Researcher: The target is a DUF1844 domain-containing protein from Acidobacteriota, possibly just one domain of it: MFDRQQAESAGPTPASTATSESPSNSASRAGSAEAPTFIGFVAGLVHSAATYLGLAPNPASGKTEVDLKAAQQMIEILSMLERKTKGNLTPEEERFLQNSLTDLRLTYVRVATSQR

The starting antibody Fv is: VH: EVQLQESGPSLVKPSQTLSLTCSVTGDSVTSGLWSWIRKFPGNKLEYMGYIFPVDIINYHPSLKSRISITRDTSKNQHYLQLSSVTTEDTATYYCANLLKDYWGEGTLVTVSA VL: DIVLTQSPATLSVTPGDSVSLSCRASQSVRRDLHWYQQKSHESPRLLIKYASTLQSGIPSRFSGSGSGTDFTLSINSVETEDFGMYFCQQFTGGTITFGGGTKLEIK

Modelled complex:
């Protein structure tokens, strides 16, 4: 008579387990202002590229480091996004992506040239 | 034609906050490496800080406790705030984009009682 | 922080002289070293980028050399319009530093 063992706790309670996404994330992301946006996604990629270019500390190491191959890969991903989204962006989204690519490419050339 | 123009007070009292505006025409402040540099009496230049896209900000270590650089994309402007000023903050202040070699004309700010 | 030390602090010359201005970095900046000119009442103007690349529109009498920690700006046959302040600047590791400047003045 230990019904408790059979509680089929197999079924997660949706409201209660929503917090499982929370370890660092769910409460702050549940904010309605945090809905995914194209600009927010691209901003994350731009930040990663800038980090590889030495403009921000690497979050894993805490150090400011240059990794030109990783920076180039991030810039190539952003360039692919520009091609794939052509004609399907708002004017604000298009300007943000184009301007970010210009800035990253200029910075890439500066860092690459300075390393020679 | 890209043009940068500094504006703000020419006289600030000690302990107050210096607030300057850089107005940009011909380019967008949403992108770019937007910097503030100052020139002291005696012709010494000091880099103060920059803002880069996605809120990447760098400040000169000696200023980081009292400097703020921000931007307003709707006005196409970026801003310098320097708190707790002293007479040693008397300088000509420039906004610049150092990646593209754009400079403003500079504005003299005097800190005096 | 990377310190840029410029020498001499003042250089007095006659137009037609050739001169060299020194910039020394406290640690290697590789080639991320740039030279600016600033005349009275003007904004700084980029002369040389990446140690040795002449900026578009700058007269060929200006040249730059060096890498690592020791850099030189050379002016071959100084003209009267060249008098003013000269600054070196580095952008390594996400921070920017200017040197203390060299004043080029007429003898």

With each chain numbered sequentially, where is the site?

Modeller: It is mostly helical. VH covers the target's Ala43 to Ala56 region and the face around Asp103, while VL meets Arg110 through Arg116. All structures and binding effects here come from a prediction model's assessment of the interface, not from measurement.

Researcher: Take VH F52M + VL D32E + VL G93K. VH Phe52 packs against the target's Ala50, Leu55, Asp103 and Leu104. VL Asp32 forms a salt bridge with Arg110 and touches Ser114, and VL Gly93 grazes Gly54 and Thr64. What happens?

Modeller: Predicted affinity falls sharply, and no reliable pose emerges. Flexible methionine may fill the ring's space poorly, but the mutations cannot be separated.

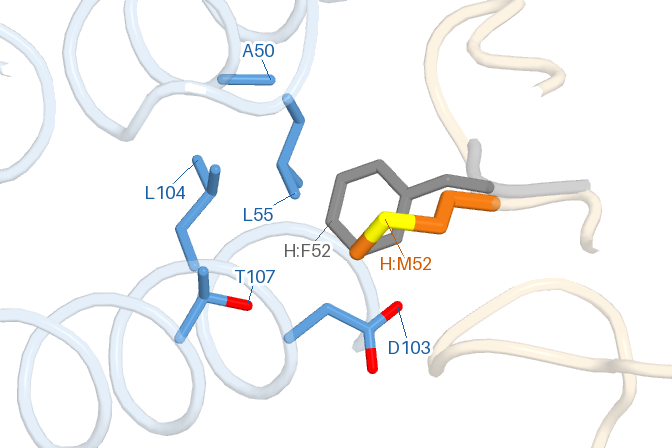
VH F52M overlaid on the starting pose near Ala50, Leu55 and Leu104, with the old side chain gray, the new one orange and target residues blue. Throughout, dashed lines are the polar contacts of just the one model drawn; the discussion ignores those that don't recur across predictions.

Researcher: What about VH K100F + VL G93K? VH Lys100 rests against the target's Leu106.

Modeller: There is a large decrease in predicted affinity, again without a trustworthy pose. Phenylalanine removes a positive charge near the target's Asp103, and lysine may crowd the glycine's loop.

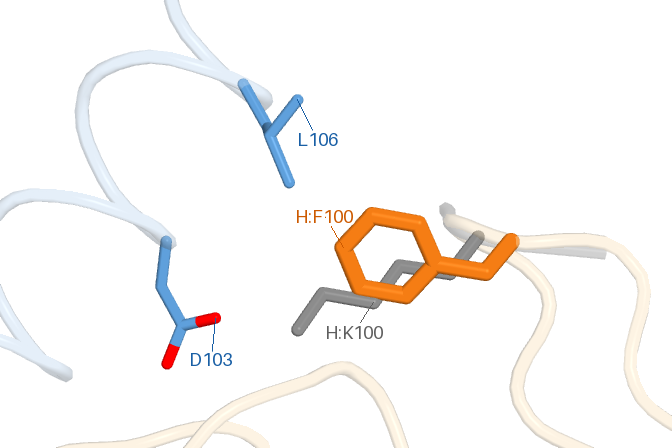
VH K100F overlaid on the starting pose beside Asp103 and Leu106.

Researcher: And VH F52V + VL F91W? VL Phe91 contacts the target's Leu55 and Arg110, hydrogen-bonding to the latter through its backbone.

Modeller: Predicted affinity decreases steeply, leaving the pose uncertain. Shrinking one ring's position and enlarging the other could spoil the fit around Leu55.

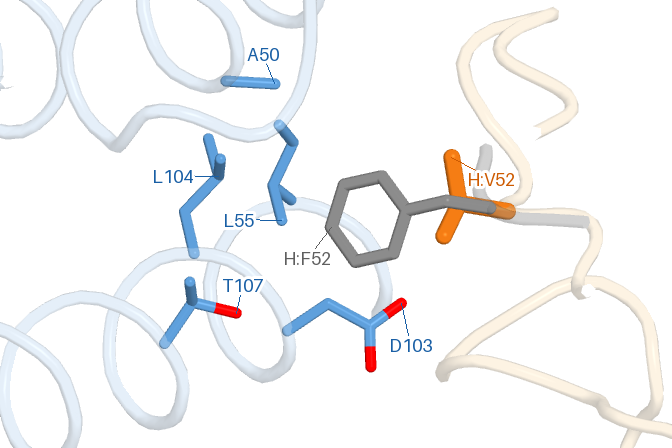
VH F52V overlaid on the starting pose near Leu55 and Leu104.

Researcher: How does VH F52N + VL D32E fare, changing the same ring and Arg110's partner?

Modeller: Predicted affinity falls a long way, with no dependable pose. Polar asparagine probably suits the target's leucines poorly, though the glutamate could contribute. The starting sequence remains the working design.

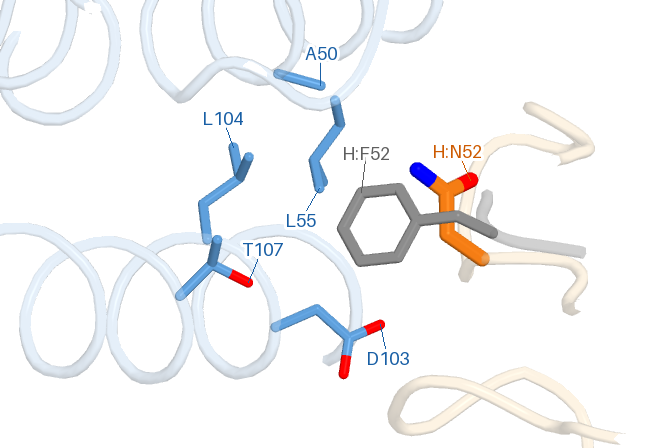
VH F52N overlaid on the starting pose near Ala50, Leu55 and Leu104.

Researcher: Consider VH S28G + VH Y50W. Ser28 only brushes the target's Asn99, and Tyr50 its Leu55.

Modeller: Predicted affinity rises sharply, and this becomes the working design. VH Trp50 packs against Leu55, VL Phe91 loses that contact, and VH Gly28 has no lasting partner. The larger ring plausibly covers the leucine better, although the glycine may also help.

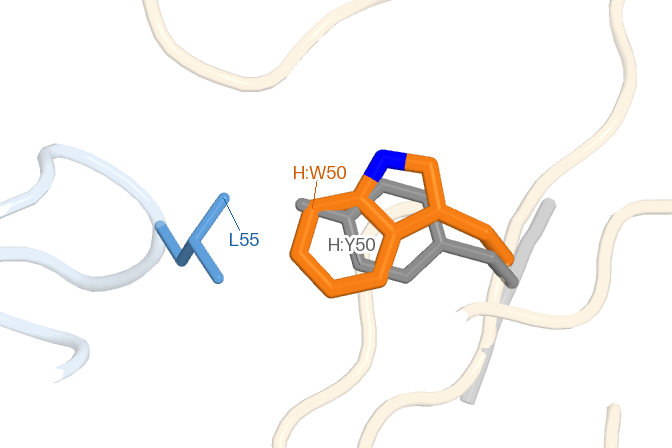
VH Y50W beside the target's Leu55.

Researcher: What of VH S31T + VH L99P? Ser31 now touches the target's Asn99 and hydrogen-bonds to Asp103, while Leu99 skims Thr107 and Arg110.

Modeller: Predicted affinity decreases. VH Thr31 packs against Thr102 and Asp103 without the hydrogen bond, and VH Pro99 meets Arg110. The extra packing may not repay the lost bond, or proline may constrain the loop.

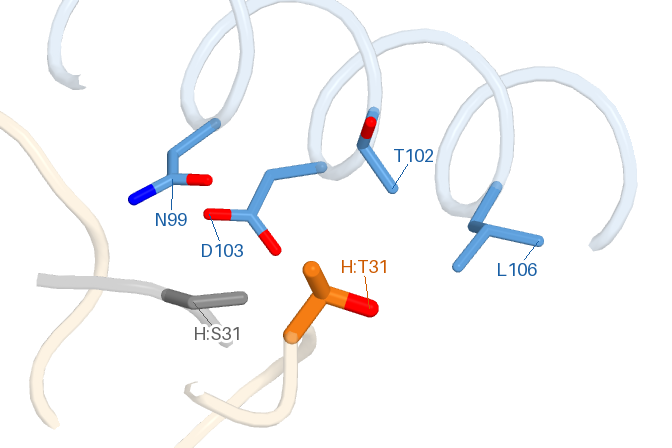
VH S31T near Asn99, Thr102 and Asp103.

Researcher: How about VH P53L + VH K100R + VL D32E? VH Pro53 lies against the target's Asp103, VH Lys100 against Leu106, and VL Asp32 pairs with Arg110.

Modeller: Predicted affinity falls, and the pose moves. VH Leu53 reaches Val46, Ser100, Asp103 and Leu104. VH Arg100 adds a salt bridge to Asp103, and VL Glu32 keeps Arg110 while hydrogen-bonding to Ser114. These favorable-looking contacts don't explain the decline.

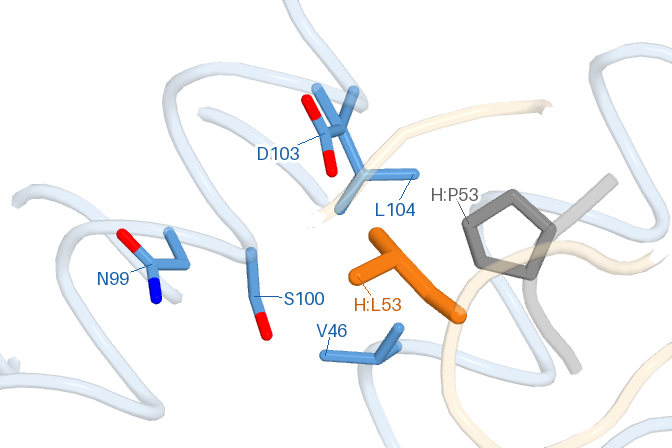
VH P53L among Val46, Ser100, Asp103 and Leu104.

Researcher: And VH P53L + VL R30G + VL D32E? VL Arg30 touches the target's Gln115.

Modeller: Predicted affinity increases, making this the working design. VH Leu53 has the same reach, VL Gly30 bonds backbone to backbone with Ser114, and VL Glu32 keeps the salt bridge while packing along Arg110, Thr113 and Ser114. VH Leu98 gains a backbone hydrogen bond to Arg110 and VH Leu99 meets Asp103 and Leu106, though VH Phe52 loses Ala50.

Compared with the previous design, the difference is keeping VH Lys100 and introducing VL Gly30. Shedding an arginine near the target's positively charged tail may help.

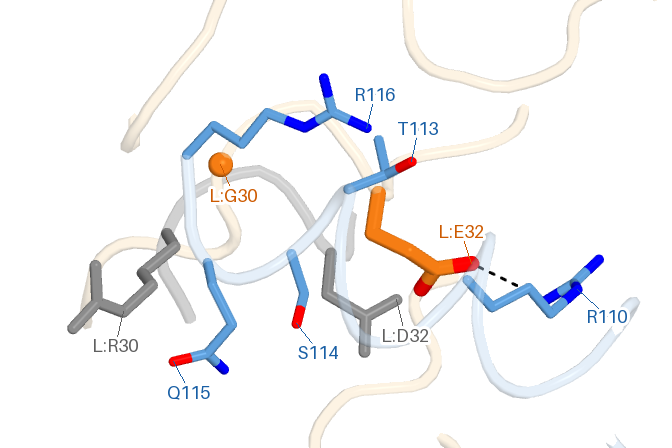
VL D32E and VL R30G near Arg110, Thr113, Ser114 and Gln115.

Researcher: What does VH S31R + VL E32R do? Those residues bond to the target's Asp103 and Arg110, respectively.

Modeller: It brings a steep fall in predicted affinity and no credible pose. VL Arg32 would replace a salt bridge with like charges facing each other, a likely cost, though VH Arg31 may hurt too.

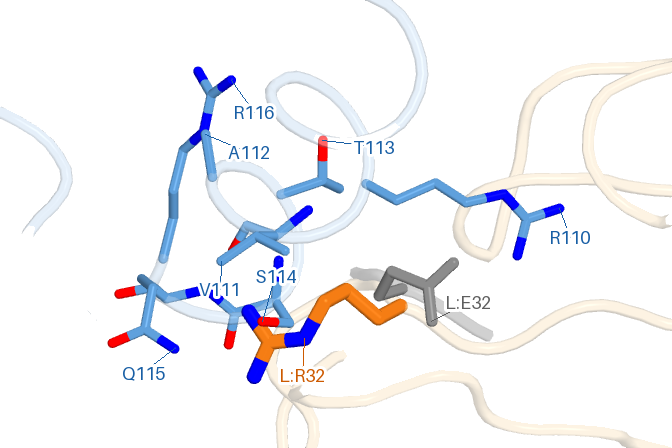
VL E32R overlaid on the working design's pose near Arg110 and Ser114.

Researcher: Take VH I56M + VL E32D. VH Ile56 sits against the target's His47, Leu55 and Ala56, and VL Glu32 against Arg110, Thr113 and Ser114.

Modeller: Predicted affinity decreases greatly. Yet VH Met56 keeps its neighbors and adds Ala50, which VH Phe52 also regains, and VL Asp32 retains the salt bridge, losing only its packing on Arg110. The contacts hardly account for so large a change.

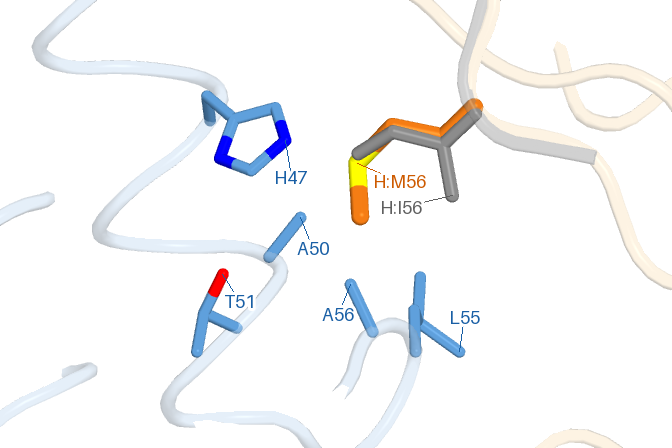
VH I56M near His47, Ala50, Leu55 and Ala56.

Researcher: What about VL R31P + VL T92V? Arg31 shares a backbone hydrogen bond with the target's Thr113, and Thr92 touches Ser114.

Modeller: Predicted affinity falls heavily, and the pose is unresolved. Proline lacks a backbone NH and restricts the loop, which could disrupt that pairing. Valine also removes a hydroxyl beside Ser114.

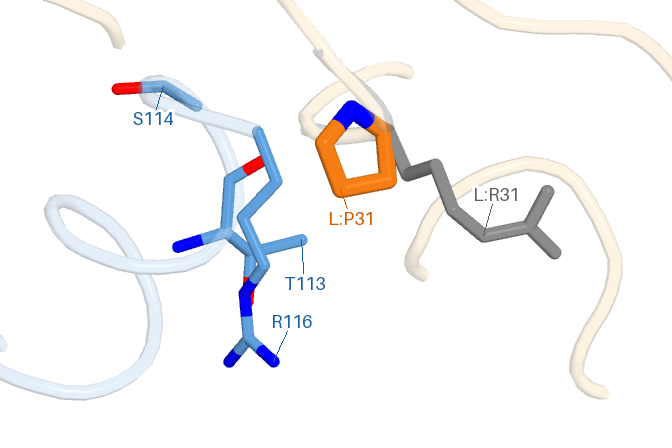
VL R31P overlaid on the working design's pose near Thr113 and Ser114.

Researcher: And VL T92R + VL G94S? Thr92 has that Ser114 contact, and Gly94 lightly touches the target's Gly54 and Leu55.

Modeller: Predicted affinity is essentially unchanged, so the working design stays. VL Arg92 still touches Ser114, and VL Ser94 grazes Gly54. Arg110's backbone partner switches from VH Leu98 to VL Phe91, while VL Gly30 loses its bond and VH Leu99 leaves Asp103. This edge of the site seems to accommodate some rearrangement.

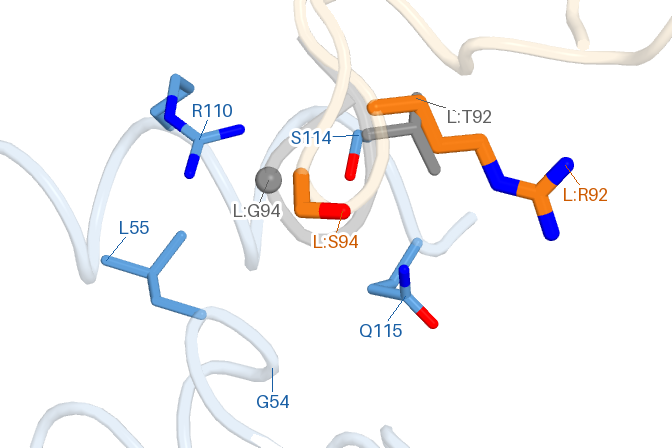
VL T92R and VL G94S near Gly54, Leu55 and Ser114.

Researcher: How does VH S31R + VH L98V fare? Ser31 hydrogen-bonds to the target's Asp103, and Leu98's backbone to Arg110.

Modeller: The decrease in predicted affinity is large. VH Arg31 touches Asn99 without bonding to Asp103, and VH Val98 makes no persistent contact. VL gains hydrogen bonds to Arg110 and Ser114, but VH Val54 loses His47 and VH Ile56 loses Leu55, suggesting that VH sits less snugly.

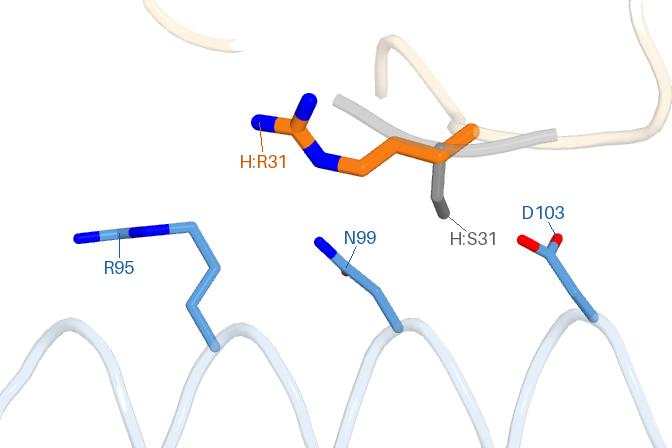
VH S31R near Arg95, Asn99 and Asp103.

Researcher: What of VH I56V + VL G30R? VH Ile56 covers the target's His47, Leu55 and Ala56, and VL Gly30 pairs with Ser114's backbone.

Modeller: Predicted affinity falls markedly, with no convincing pose. Valine may underfill the patch, and the restored arginine may suit the basic tail poorly.

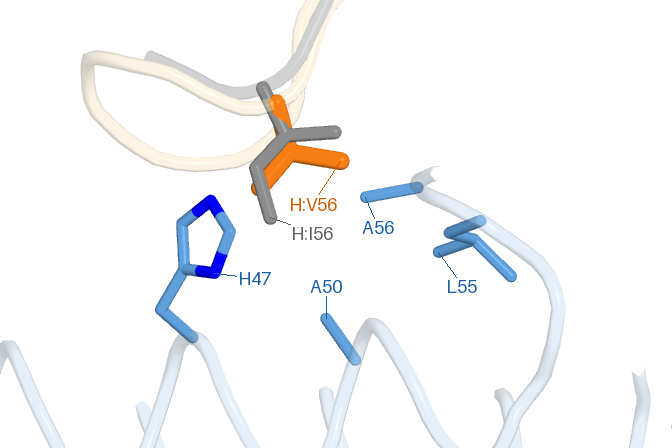
VH I56V overlaid on the working design's pose near His47, Leu55 and Ala56.

Researcher: And VH I56F + VH L99I? Ile56 has the same neighbors, and Leu99 lies against the target's Asp103 and Leu106.

Modeller: Predicted affinity again decreases sharply, and the pose is unreliable. All the residues involved are hydrophobic, so shape may be the problem, whether the ring's bulk or isoleucine's earlier branch.

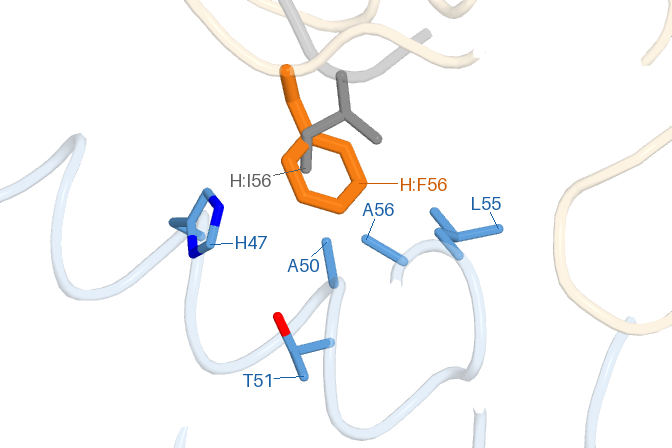
VH I56F near His47, Leu55 and Ala56.

Researcher: Consider VH S31R + VL T92S, at the residues meeting the target's Asp103 and Ser114.

Modeller: A large fall in predicted affinity comes with a displaced pose. VH Arg31 hydrogen-bonds to Asn99 instead of Asp103, and VL Ser92 loses steady contact. VH also gives up contacts with His47 and Arg110, while VL gains some with Arg110 and Arg116. Every design replacing VH Ser31 has declined, suggesting that its small hydroxyl side chain fits Asp103 particularly well.

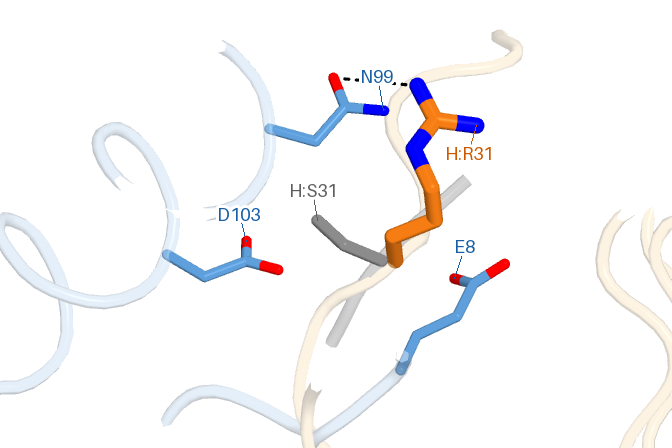
VH S31R near Asn99 and Asp103, with the earlier binder overlaid on the new pose.

Researcher: What happens with VH L33M + VL R31Q? VH Leu33 has no consistent target contact, and VL Arg31 pairs with Thr113's backbone.

Modeller: Predicted affinity rises, and both mutations enter the working design. VH Met33 just reaches Leu55 and Thr107, and VL Gln31 preserves the backbone bond. VH Leu99 trades Asp103 for Arg110, and VL Gly30 loses its bond to Ser114. Less positive charge near the tail or better filling by methionine could be responsible, though the contacts don't settle it.

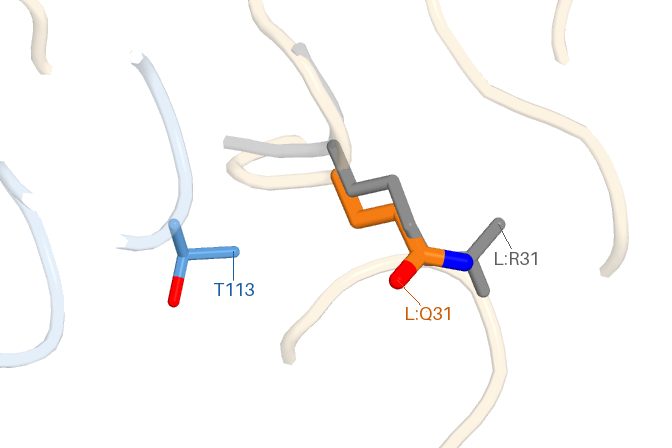
VL R31Q beside Thr113.

Researcher: And VH F52L + VL G93D? VH Phe52 now packs against the target's Leu55 and Asp103, and VL Gly93 grazes Gly54.

Modeller: Predicted affinity falls steeply, without a believable pose, so neither mutation is kept. Leucine may not substitute for the flat ring, or the VL loop may need glycine's flexibility.

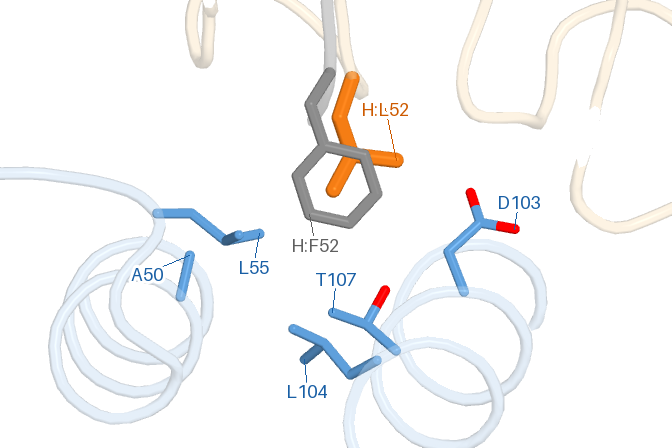
VH F52L overlaid on the working design's pose near Leu55 and Asp103.

Researcher: Which design is best overall?

Modeller: The one carrying VH S28G + L33M + Y50W + P53L and VL R30G + R31Q + D32E. Its modelled interface is confident, and its predicted affinity is far above the start's: VH: EVQLQESGPSLVKPSQTLSLTCSVTGDGVTSGMWSWIRKFPGNKLEYMGWIFLVDIINYHPSLKSRISITRDTSKNQHYLQLSSVTTEDTATYYCANLLKDYWGEGTLVTVSA VL: DIVLTQSPATLSVTPGDSVSLSCRASQSVGQELHWYQQKSHESPRLLIKYASTLQSGIPSRFSGSGSGTDFTLSINSVETEDFGMYFCQQFTGGTITFGGGTKLEIK

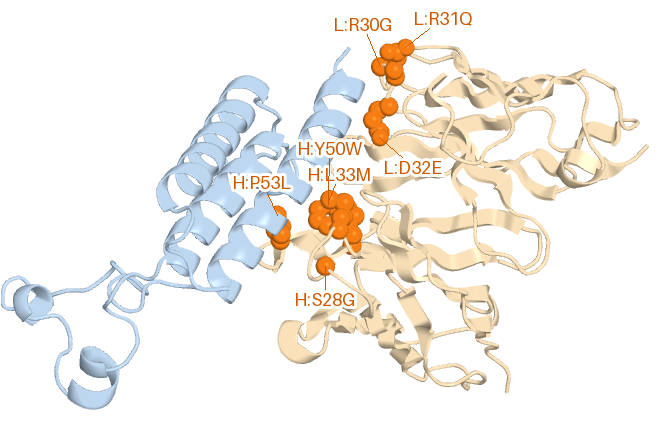
The final complex, with the target pale blue, the binder pale orange and side chains that differ from the start as orange spheres.

Researcher: What does this target want from a binder?

Modeller: The predictions favor hydrophobic cover over the target's Val46, His47, Leu55 and Leu104, supplied by aromatic VH Trp50 and Phe52 and aliphatic VH Leu53, Val54 and Ile56. Asp103 takes hydrogen bonds from VH Ser31 and the VH Gly32 backbone, plus a salt bridge from VH Lys100. Arg110 pairs with acidic VL Glu32, hydrogen-bonds to VL His34 and the VH Leu98 backbone, and packs against VH Leu99, VL Tyr50 and VL Phe91. Near the basic tail, neutral residues at VL 30 and 31 are favored, with the backbone bond to Thr113 preserved.

The predictions argue against replacing VH Ser31, Phe52 or Ile56, putting a charge at VL 93, proline at VL 31 or a positive charge at VL 32. Because mutations always came in combination, each preference is an inference, and extra contacts alone do not guarantee higher predicted affinity.